Nanobody substitutions against mannose-6-phosphate isomerase

The target is mannose-6-phosphate isomerase from Pseudomonadota: MLIRNYLDTPAIEKTIHDGEGLIKSRKLFGAEDFATNLRYVAQTELPPGASIGFHAHADAREEVYVIQYGTGRVRIDDQERPVRTGDVIVTHVGESHGLFNDSAAPLGVFVFWVAKQAEPSCG

The starting nanobody, numbered sequentially along its chain, is: QLQLVESGGGLVQAGGSMRLSCAASGSIAGYLMGWHRQAPGKQRELVAAILDEYIDYDDSVKGRFTISRDNTKNTVYLQMNSLKVEDTAVYYCARGRISFSGPTYWGQGTQVTVSS

Here is the predicted structure of the unmutated complex.
């Protein structure tokens, strides 16, 4: 049984994808914790004015952001929308995305991503 | 075009103190202001940031560096105490964007050299 509480996990503070501010990230699980292609589970907090910079991933993956508290703006490719507590945002394989805290309060988000299975080498 | 001009850099002995200033040609109120540094051969890193009451520091400088601002002078400060040789870098002031489509503005940088 794997149970971890992000409140008990030390934060790593750094810029993420050339975004604004120092993002507080609390990694709960990595690839070694799963038998499937799920690769990452973390809680991330964006202070006011901070952002996860707009970026694309070189590998094929889908990412899910679950807005835990606060408000902000998400961008996926050419589309930008406000987000609020309870929103769930999916970024599909090949899309670019970012998350911006344009508010005066912290923005908390759970981040999950799943790798698309690479095809076996044919030989 | 917003201009940011850093000043106050120079040579200081380890354990010493130094204060950097960043004068903006326009308003800094409501923007995330930051001090970044780039040591030779390393990537630029954010070391301190301020937006209204929110202040945050990279772990490497907590307790030693203090960011502050004066909105009436459009100026941001970095007070650096207990300096270490590892703090040697070019220090840049930045005004953060307020949307994905807006620019981040950067100063030209000021050299800080900490000698042993």
């Amino acid at each position: 049984m794997l149970i971890r509480n992000y409140l008990d996990t030390p934060a790593i503070e750094k810029t993420i994808h050339d975004g604004e501010g120092l993002i507080k990230s609390r990694k709960l699980f990595g690839a070694e914790d799963f038998a499937t292609n799920l690769r990452y589970v973390a809680q991330t907090e964006l202070p006011p004015g901070a952002s996860i910079g707009f970026h694309a991933h070189a590998d094929a993956r889908e990412e899910v952001y679950v807005i835990q508290y606060g408000t902000g703006r998400v961008r996926i490719d050419d589309q930008e929308r406000p987000v609020r507590t309870g929103d769930v945002i999916v970024t599909h394989v090949g899309e670019s995305h970012g998350l911006f805290n344009d508010s005066a309060a912290p923005l908390g988000v759970f981040v999950f991503w799943v790798a698309k299975q690479a095809e076996p080498s044919c030989g | 075009q917003l201009q940011l001009v850093e000043s106050g850099g120079g040579l200081v002995q380890a354990g010493g103190s130094m204060r950097l200033s960043c004068a903006a040609s326009g308003s800094i109120a409501g923007y995330l202001m930051g001090w970044h540094r780039q040591a030779p051969g390393k990537q630029r890193e954010l070391v301190a940031a301020i937006l209204d009451e929110y202040i945050d520091y990279d772990d490497s400088v907590k307790g030693r560096f203090t960011i502050s601002r004066d909105n009436t002078k459009n100026t941001v400060y970095l007070q650096m105490n207990s300096l270490k040789v590892e703090d040697t870098a070019v220090y840049y002031c930045a005004r953060g964007r307020i949307s994905f489509s807006g620019p981040t503005y950067w100063g030209q940088g000021t050299q800080v050299t900490v000698s042993s």

Every structure and binding outcome here is a prediction from a modeled interface, not a measurement.

The first design makes the substitution R97H in the nanobody's CDR3. R97 lies against target E20 and F100, engaging E20 through both a salt bridge and a backbone hydrogen bond. Compared with the starting sequence, the change is computed to be unfavorable, and no reliable binding pose emerges. Histidine is shorter and mostly neutral, so it probably cannot replace the charge pair.

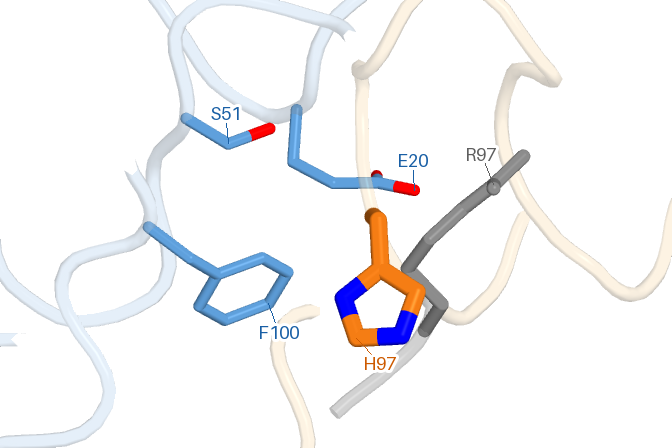
R97H is overlaid on the parent pose, with the old side chain gray, the new one orange, and target E20, S51 and F100 blue. Only one of the repeated predictions is pictured each time, with dashes for its possible hydrogen bonds; the text follows the consensus of the predictions, so the two can differ.

R97H/F100M also replaces the nanobody's F100, whose ring rests on target F54, R75, E80, G98, L99 and F100. This pair is computed to be unfavorable, with an uncertain pose. Since R97H already loses ground alone, methionine's effect is unclear.

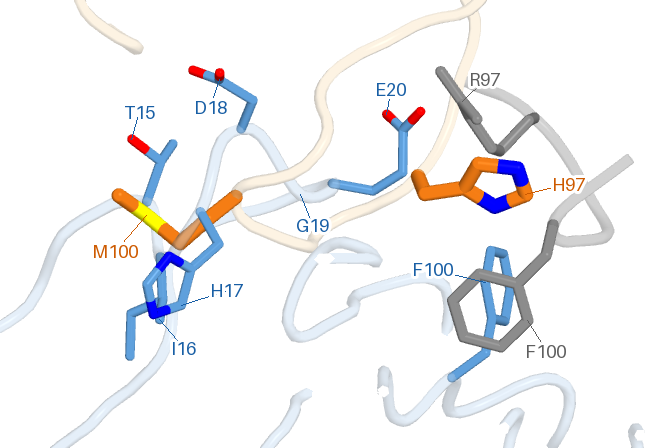
R97H/F100M is overlaid on the parent pose near target T15 through E20 and F100.

R97P puts proline in place of the arginine paired with target E20. The result is computed to be unfavorable. The nanobody has no convincing placement, plausibly because proline offers neither a positive charge nor a backbone NH, and also constrains the loop.

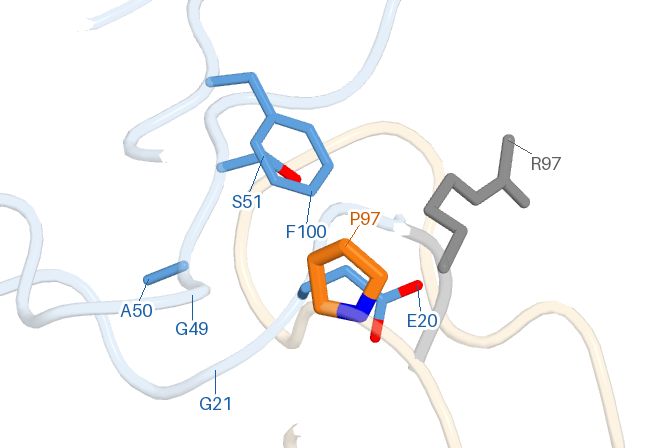
R97P is shown on the parent pose beside target E20, G49 and F100.

In CDR2, D56R replaces an aspartate that touches target L22 and sits near the similarly charged E13. Reversing the charge is computed to be unfavorable and leaves the pose unresolved. The original contacts do not explain this, since arginine should relieve the repulsion.

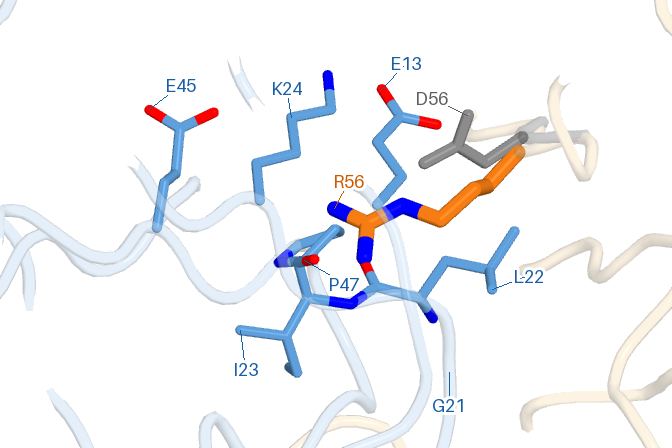
D56R is overlaid on the parent pose near target E13, L22 and K24.

R97F/I98M changes both the partner of target E20 and the adjacent isoleucine, which only grazes target F100. Together they are computed to be unfavorable, without a dependable pose. The missing arginine charge is a likely cause, though neither substitution is isolated.

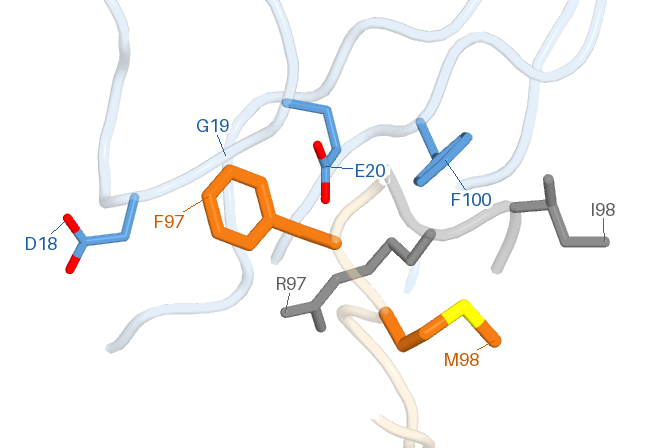
R97F/I98M is shown on the parent pose with target D18, G19, E20 and F100.

F100E puts glutamate in place of the nanobody ring that spans target F54, R75, E80, G98, L99 and F100. It is computed to be unfavorable, and the model settles on no firm pose. A likely reason is that a charged group suits this partly nonpolar patch poorly, especially next to target E80.

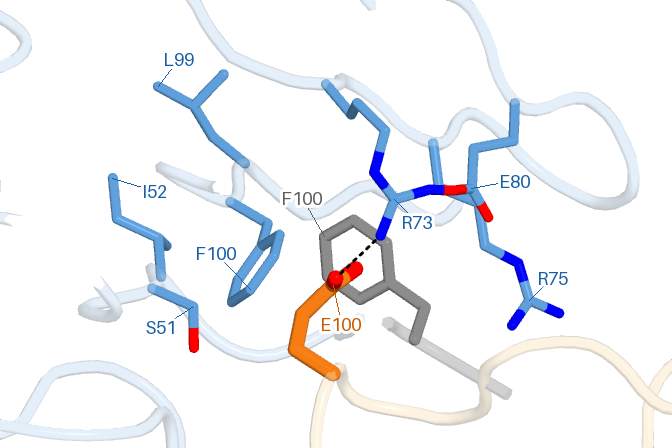
Nanobody F100E is shown with target R73, R75, E80, L99 and F100.

G96D adds a side chain to a CDR3 glycine in faint contact with target E20. The addition is computed to be unfavorable. No clear pose results, but placing one carboxylate beside another would be expected to cause repulsion.

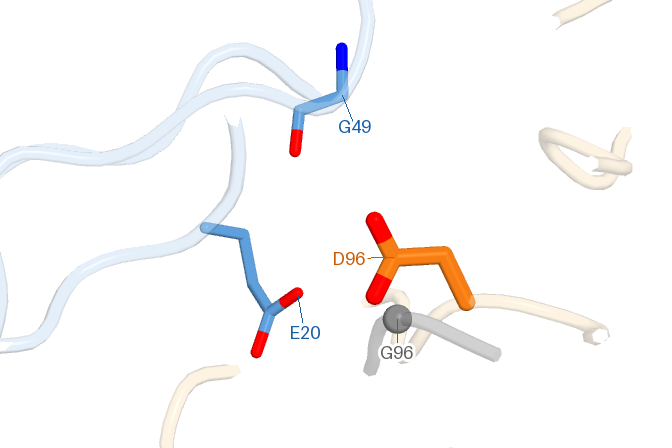
G96D is shown with target E20 and G49.

L32S/R97N alters the CDR1 leucine resting on target E20 and G49, along with the arginine paired with E20. This design is computed to be unfavorable and cannot be placed reliably. The smaller, neutral side chains may give up both packing and charge attraction.

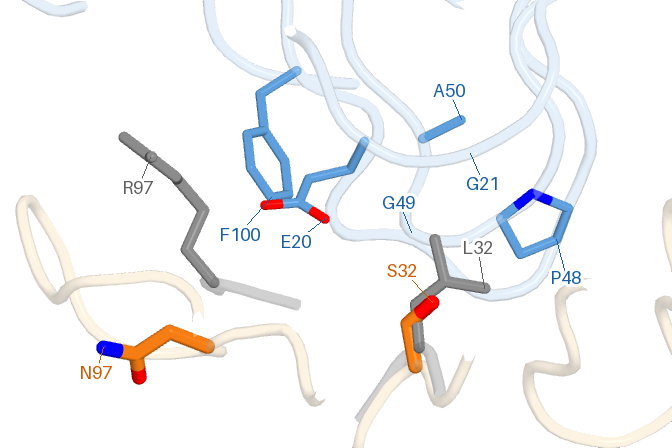
L32S/R97N is overlaid on the parent pose near target E20, G49 and F100.

With R97L, leucine takes over the position against target E20 and F100. The swap is computed to be unfavorable, again with no trustworthy pose. Every replacement at 97 so far lacks arginine's dependable positive charge, suggesting that the salt bridge matters and nonpolar bulk is not enough.

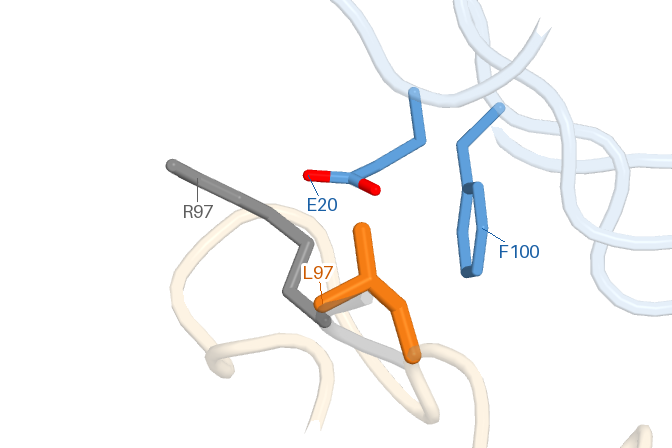
R97L is shown beside target E20 and F100.

I98R replaces the isoleucine that brushes target F100. It is computed to be favorable, and this design becomes the parent sequence. R98 makes only glancing contact with target F100 and D102. Attraction to the acidic D102 may help, but such light contacts explain little.

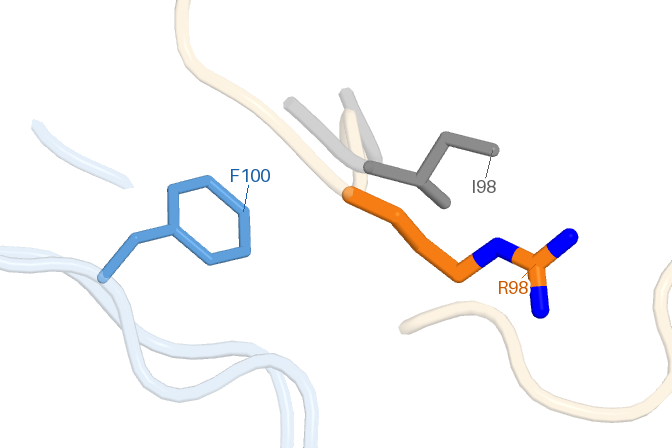
I98R is shown next to target F100.

F100I replaces the nanobody ring that, in this parent, lies against target G53, F54, R75, G98, L99 and F100. The effect is computed to be strongly unfavorable, and the pose becomes uncertain. A compact, branched side chain probably cannot cover this broad patch as a flat ring does.

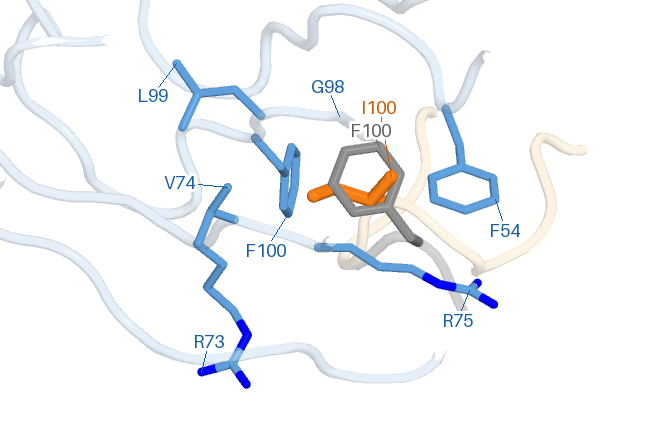
Nanobody F100I is shown among target F54, R75, G98, L99 and F100.

L51K/G96H changes a CDR2 leucine on target P48 and the glycine that skims target E20. The combination is computed to be favorable, and both substitutions join I98R in the parent sequence. K51 touches target P48 and G49, while H96 lies against E20 and hydrogen bonds to it, a role that the negatively charged aspartate tried earlier is poorly suited to.

Elsewhere, nanobody D56 gains a salt bridge to target K24, nanobody Y54 trades target P47 for P106, and nanobody F100 trades target F54 for E80. The backbone hydrogen bond from R97 to target E20 is lost. Either substitution, or both, could account for the gain.

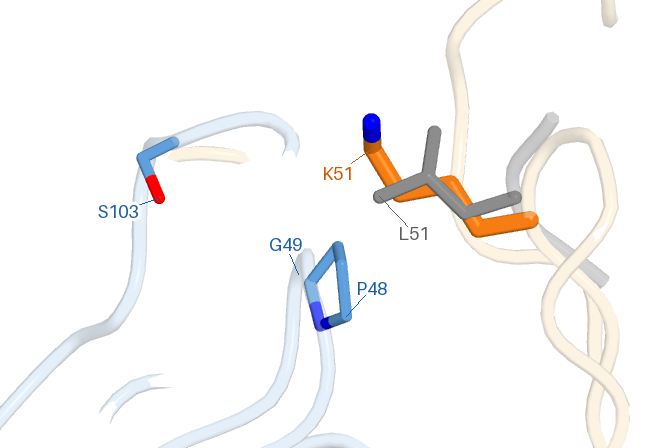
L51K is shown with target P48, G49 and S103.

D56V/H96N replaces the aspartate beside target E13, L22 and K24, and the histidine bonded to target E20. The outcome is computed to be unfavorable. The nanobody shifts: V56 meets target P48 and A104, and N96 hydrogen bonds to the backbone of target G49. Nanobody L32 leaves target E20 and G49 for P48, S103 and A104. These contacts may not repay the lost salt bridge and E20 hydrogen bond.

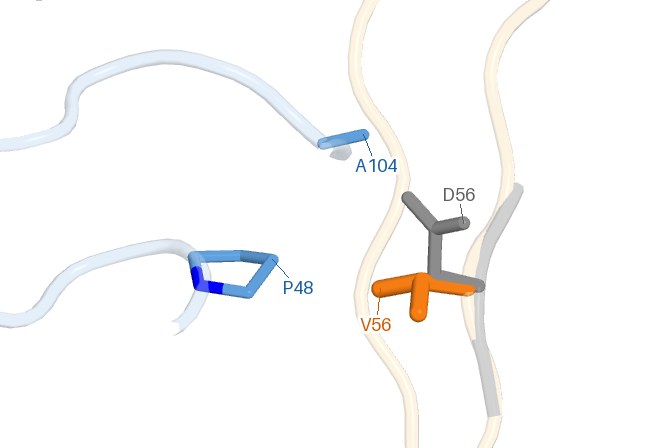
D56V is shown near target P48 and A104, with the parent overlaid on the new pose.

H96Y/F100I changes the same histidine along with the nanobody phenylalanine, which now rests on target R73, R75, E80, G98, L99 and F100. The pair is computed to be unfavorable. In a shifted pose, Y96 lies against target G49 instead of E20, while I100 touches target V74, R75, E80 and F100 and forms a backbone hydrogen bond to E80. Isoleucine no longer covers target G98 and L99, and its earlier result makes it a likely contributor, though tyrosine's share is unknown.

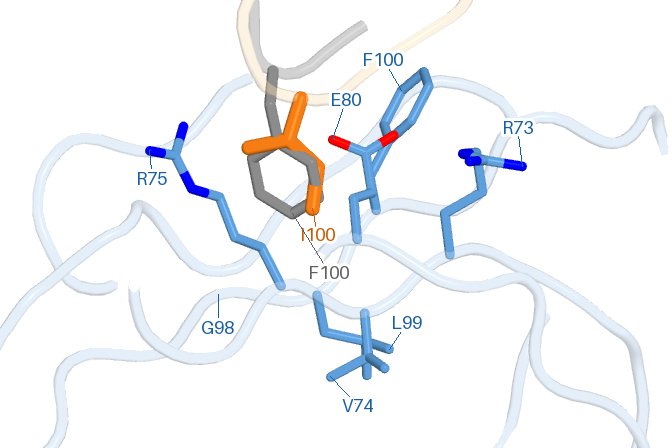
Nanobody F100I is shown among target V74, R75, E80, G98, L99 and F100.

Y57N/F100E replaces that phenylalanine together with a CDR2 tyrosine in light contact with target E13 and L22. This design is computed to be strongly unfavorable. The nanobody moves, and N57 has no lasting contact with the target. E100 lies against target F54, R75 and F100 and makes a backbone hydrogen bond to E80, but gives up G98 and L99. Trading the ring for a charge probably hurts, as it does alone, and the change at 57 may add to the cost.

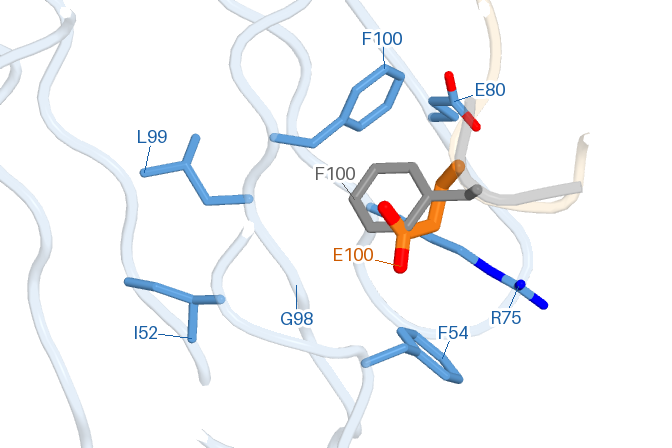
Nanobody F100E is shown with target F54, R75, E80 and F100.

In L32M/Y57R, the leucine on target E20 and G49 changes along with the tyrosine that grazes target E13 and L22. Together they are computed to be strongly unfavorable. M32 touches target P48, S103 and A104, and R57 finds no consistent partner. Nanobody Y54 loses target P106, and nanobody D56 loses its salt bridge to target K24. Both designs that replace Y57 fare badly, so it may help support CDR2, but neither tests it alone.

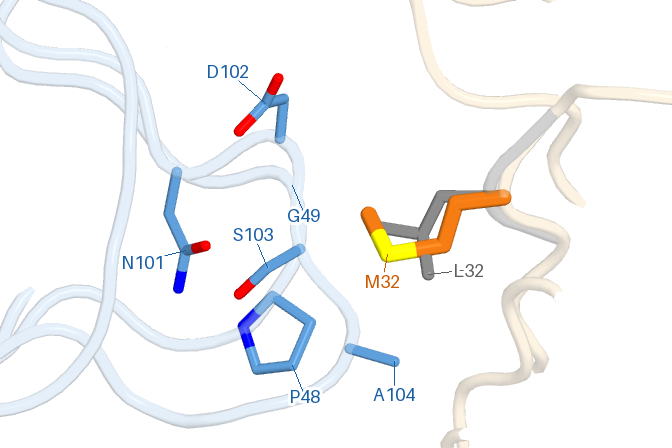
L32M is shown near target P48, S103 and A104, with the parent overlaid on the new pose.

D56Y replaces the aspartate that touches target L22, pairs with K24 and sits close to E13. The substitution is computed to be favorable and enters the parent sequence. The pose shifts, placing Y56 against target P48 and P106, while nanobody L32 moves from target E20 and G49 to P48, S103 and A104. Similar shifts occur in unfavorable designs, so the movement alone is unlikely to explain the gain. Aromatic rings pack well against proline, which may be what tyrosine offers over the arginine and valine tried here.

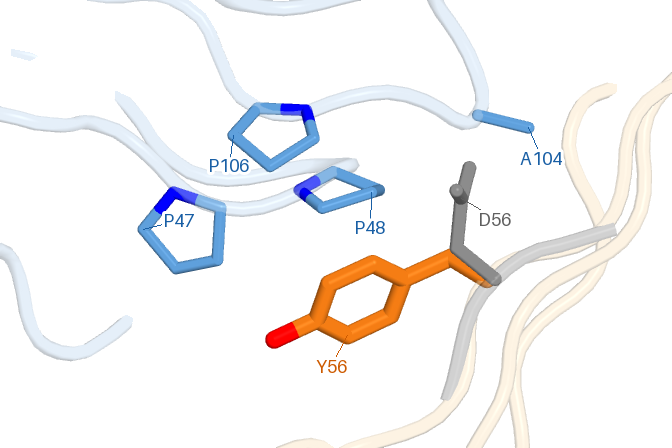
D56Y is shown with target P47, P48, A104 and P106, with the parent overlaid on the new pose.

A49Y changes a CDR2 alanine that now sits against target P48. The result is computed to be strongly unfavorable, and no credible pose remains. Since a methyl group already reaches the target, there is probably no room for a tyrosine ring.

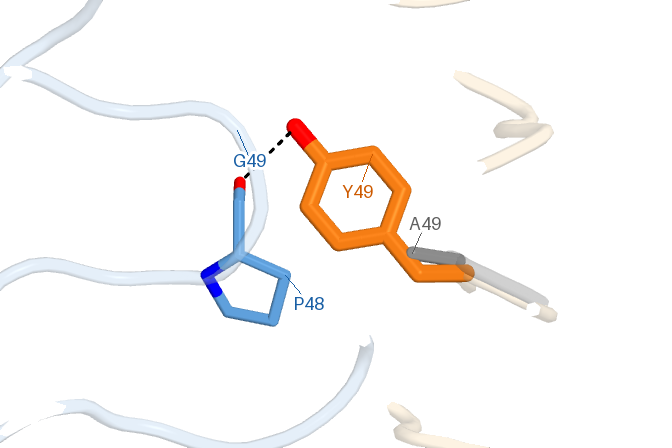
A49Y is shown beside target P48 and G49.

H96L/T104D replaces the histidine now resting on target G49 and a CDR3 threonine that hydrogen bonds to target E20. This combination is computed to be strongly unfavorable. L96 only skims target P48 and G49, and D104 puts a negative charge close to E20. Repulsion and looser packing may both contribute.

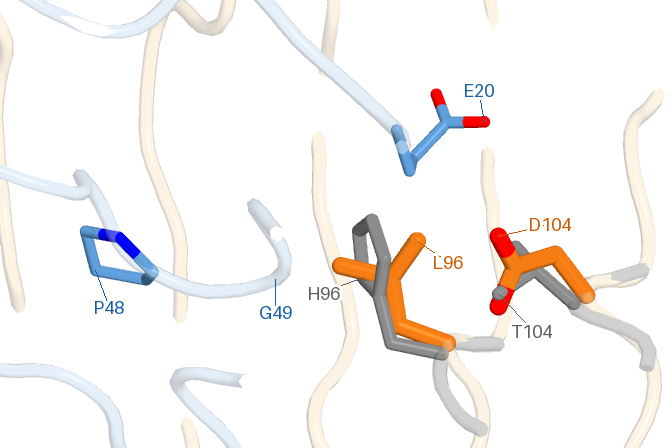
H96L/T104D is shown with target E20, P48 and G49.

The best design overall carries L51K/D56Y/G96H/I98R. It is computed to be far more favorable than the start, and its interface is modeled with confidence. Its sequence is: QLQLVESGGGLVQAGGSMRLSCAASGSIAGYLMGWHRQAPGKQRELVAAIKDEYIYYDDSVKGRFTISRDNTKNTVYLQMNSLKVEDTAVYYCARHRRSFSGPTYWGQGTQVTVSS

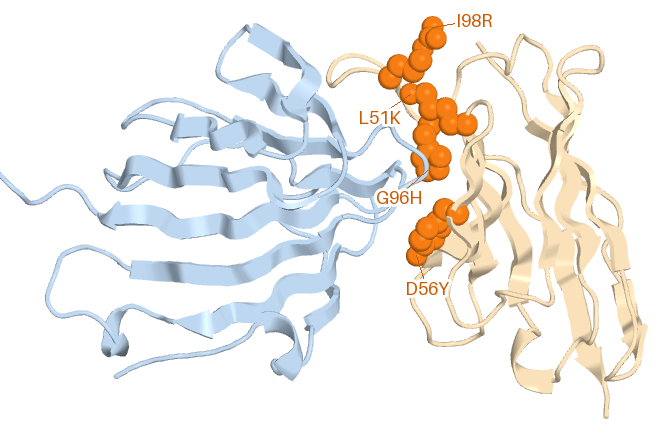
The whole final complex is shown with the target pale blue, the nanobody pale orange, and side chains that differ from the start as orange spheres.

The predictions favor a nanobody that meets target E20 with a positive charge and a neutral hydrogen-bonding partner, supplied by R97 and T104. They also favor phenylalanine at nanobody position 100, spread across the target strands that carry V74, R75, E80, G98, L99 and F100. Around target P48 they favor close packing, with tyrosine at nanobody position 56 also reaching target P106, leucines at 32 and 46, and a small alanine at 49. Nanobody K51, which hydrogen bonds to the backbone of target D102, and H96, which rests on target G49, are favored as a pair. Arginine is preferred to isoleucine at 98 despite making little contact.

The predictions argue against removing the charge at nanobody position 97, placing acidic side chains near target E20 at 96 or 104, exchanging the ring at 100 for a branched or acidic side chain, and crowding target P48 with a large residue at 49.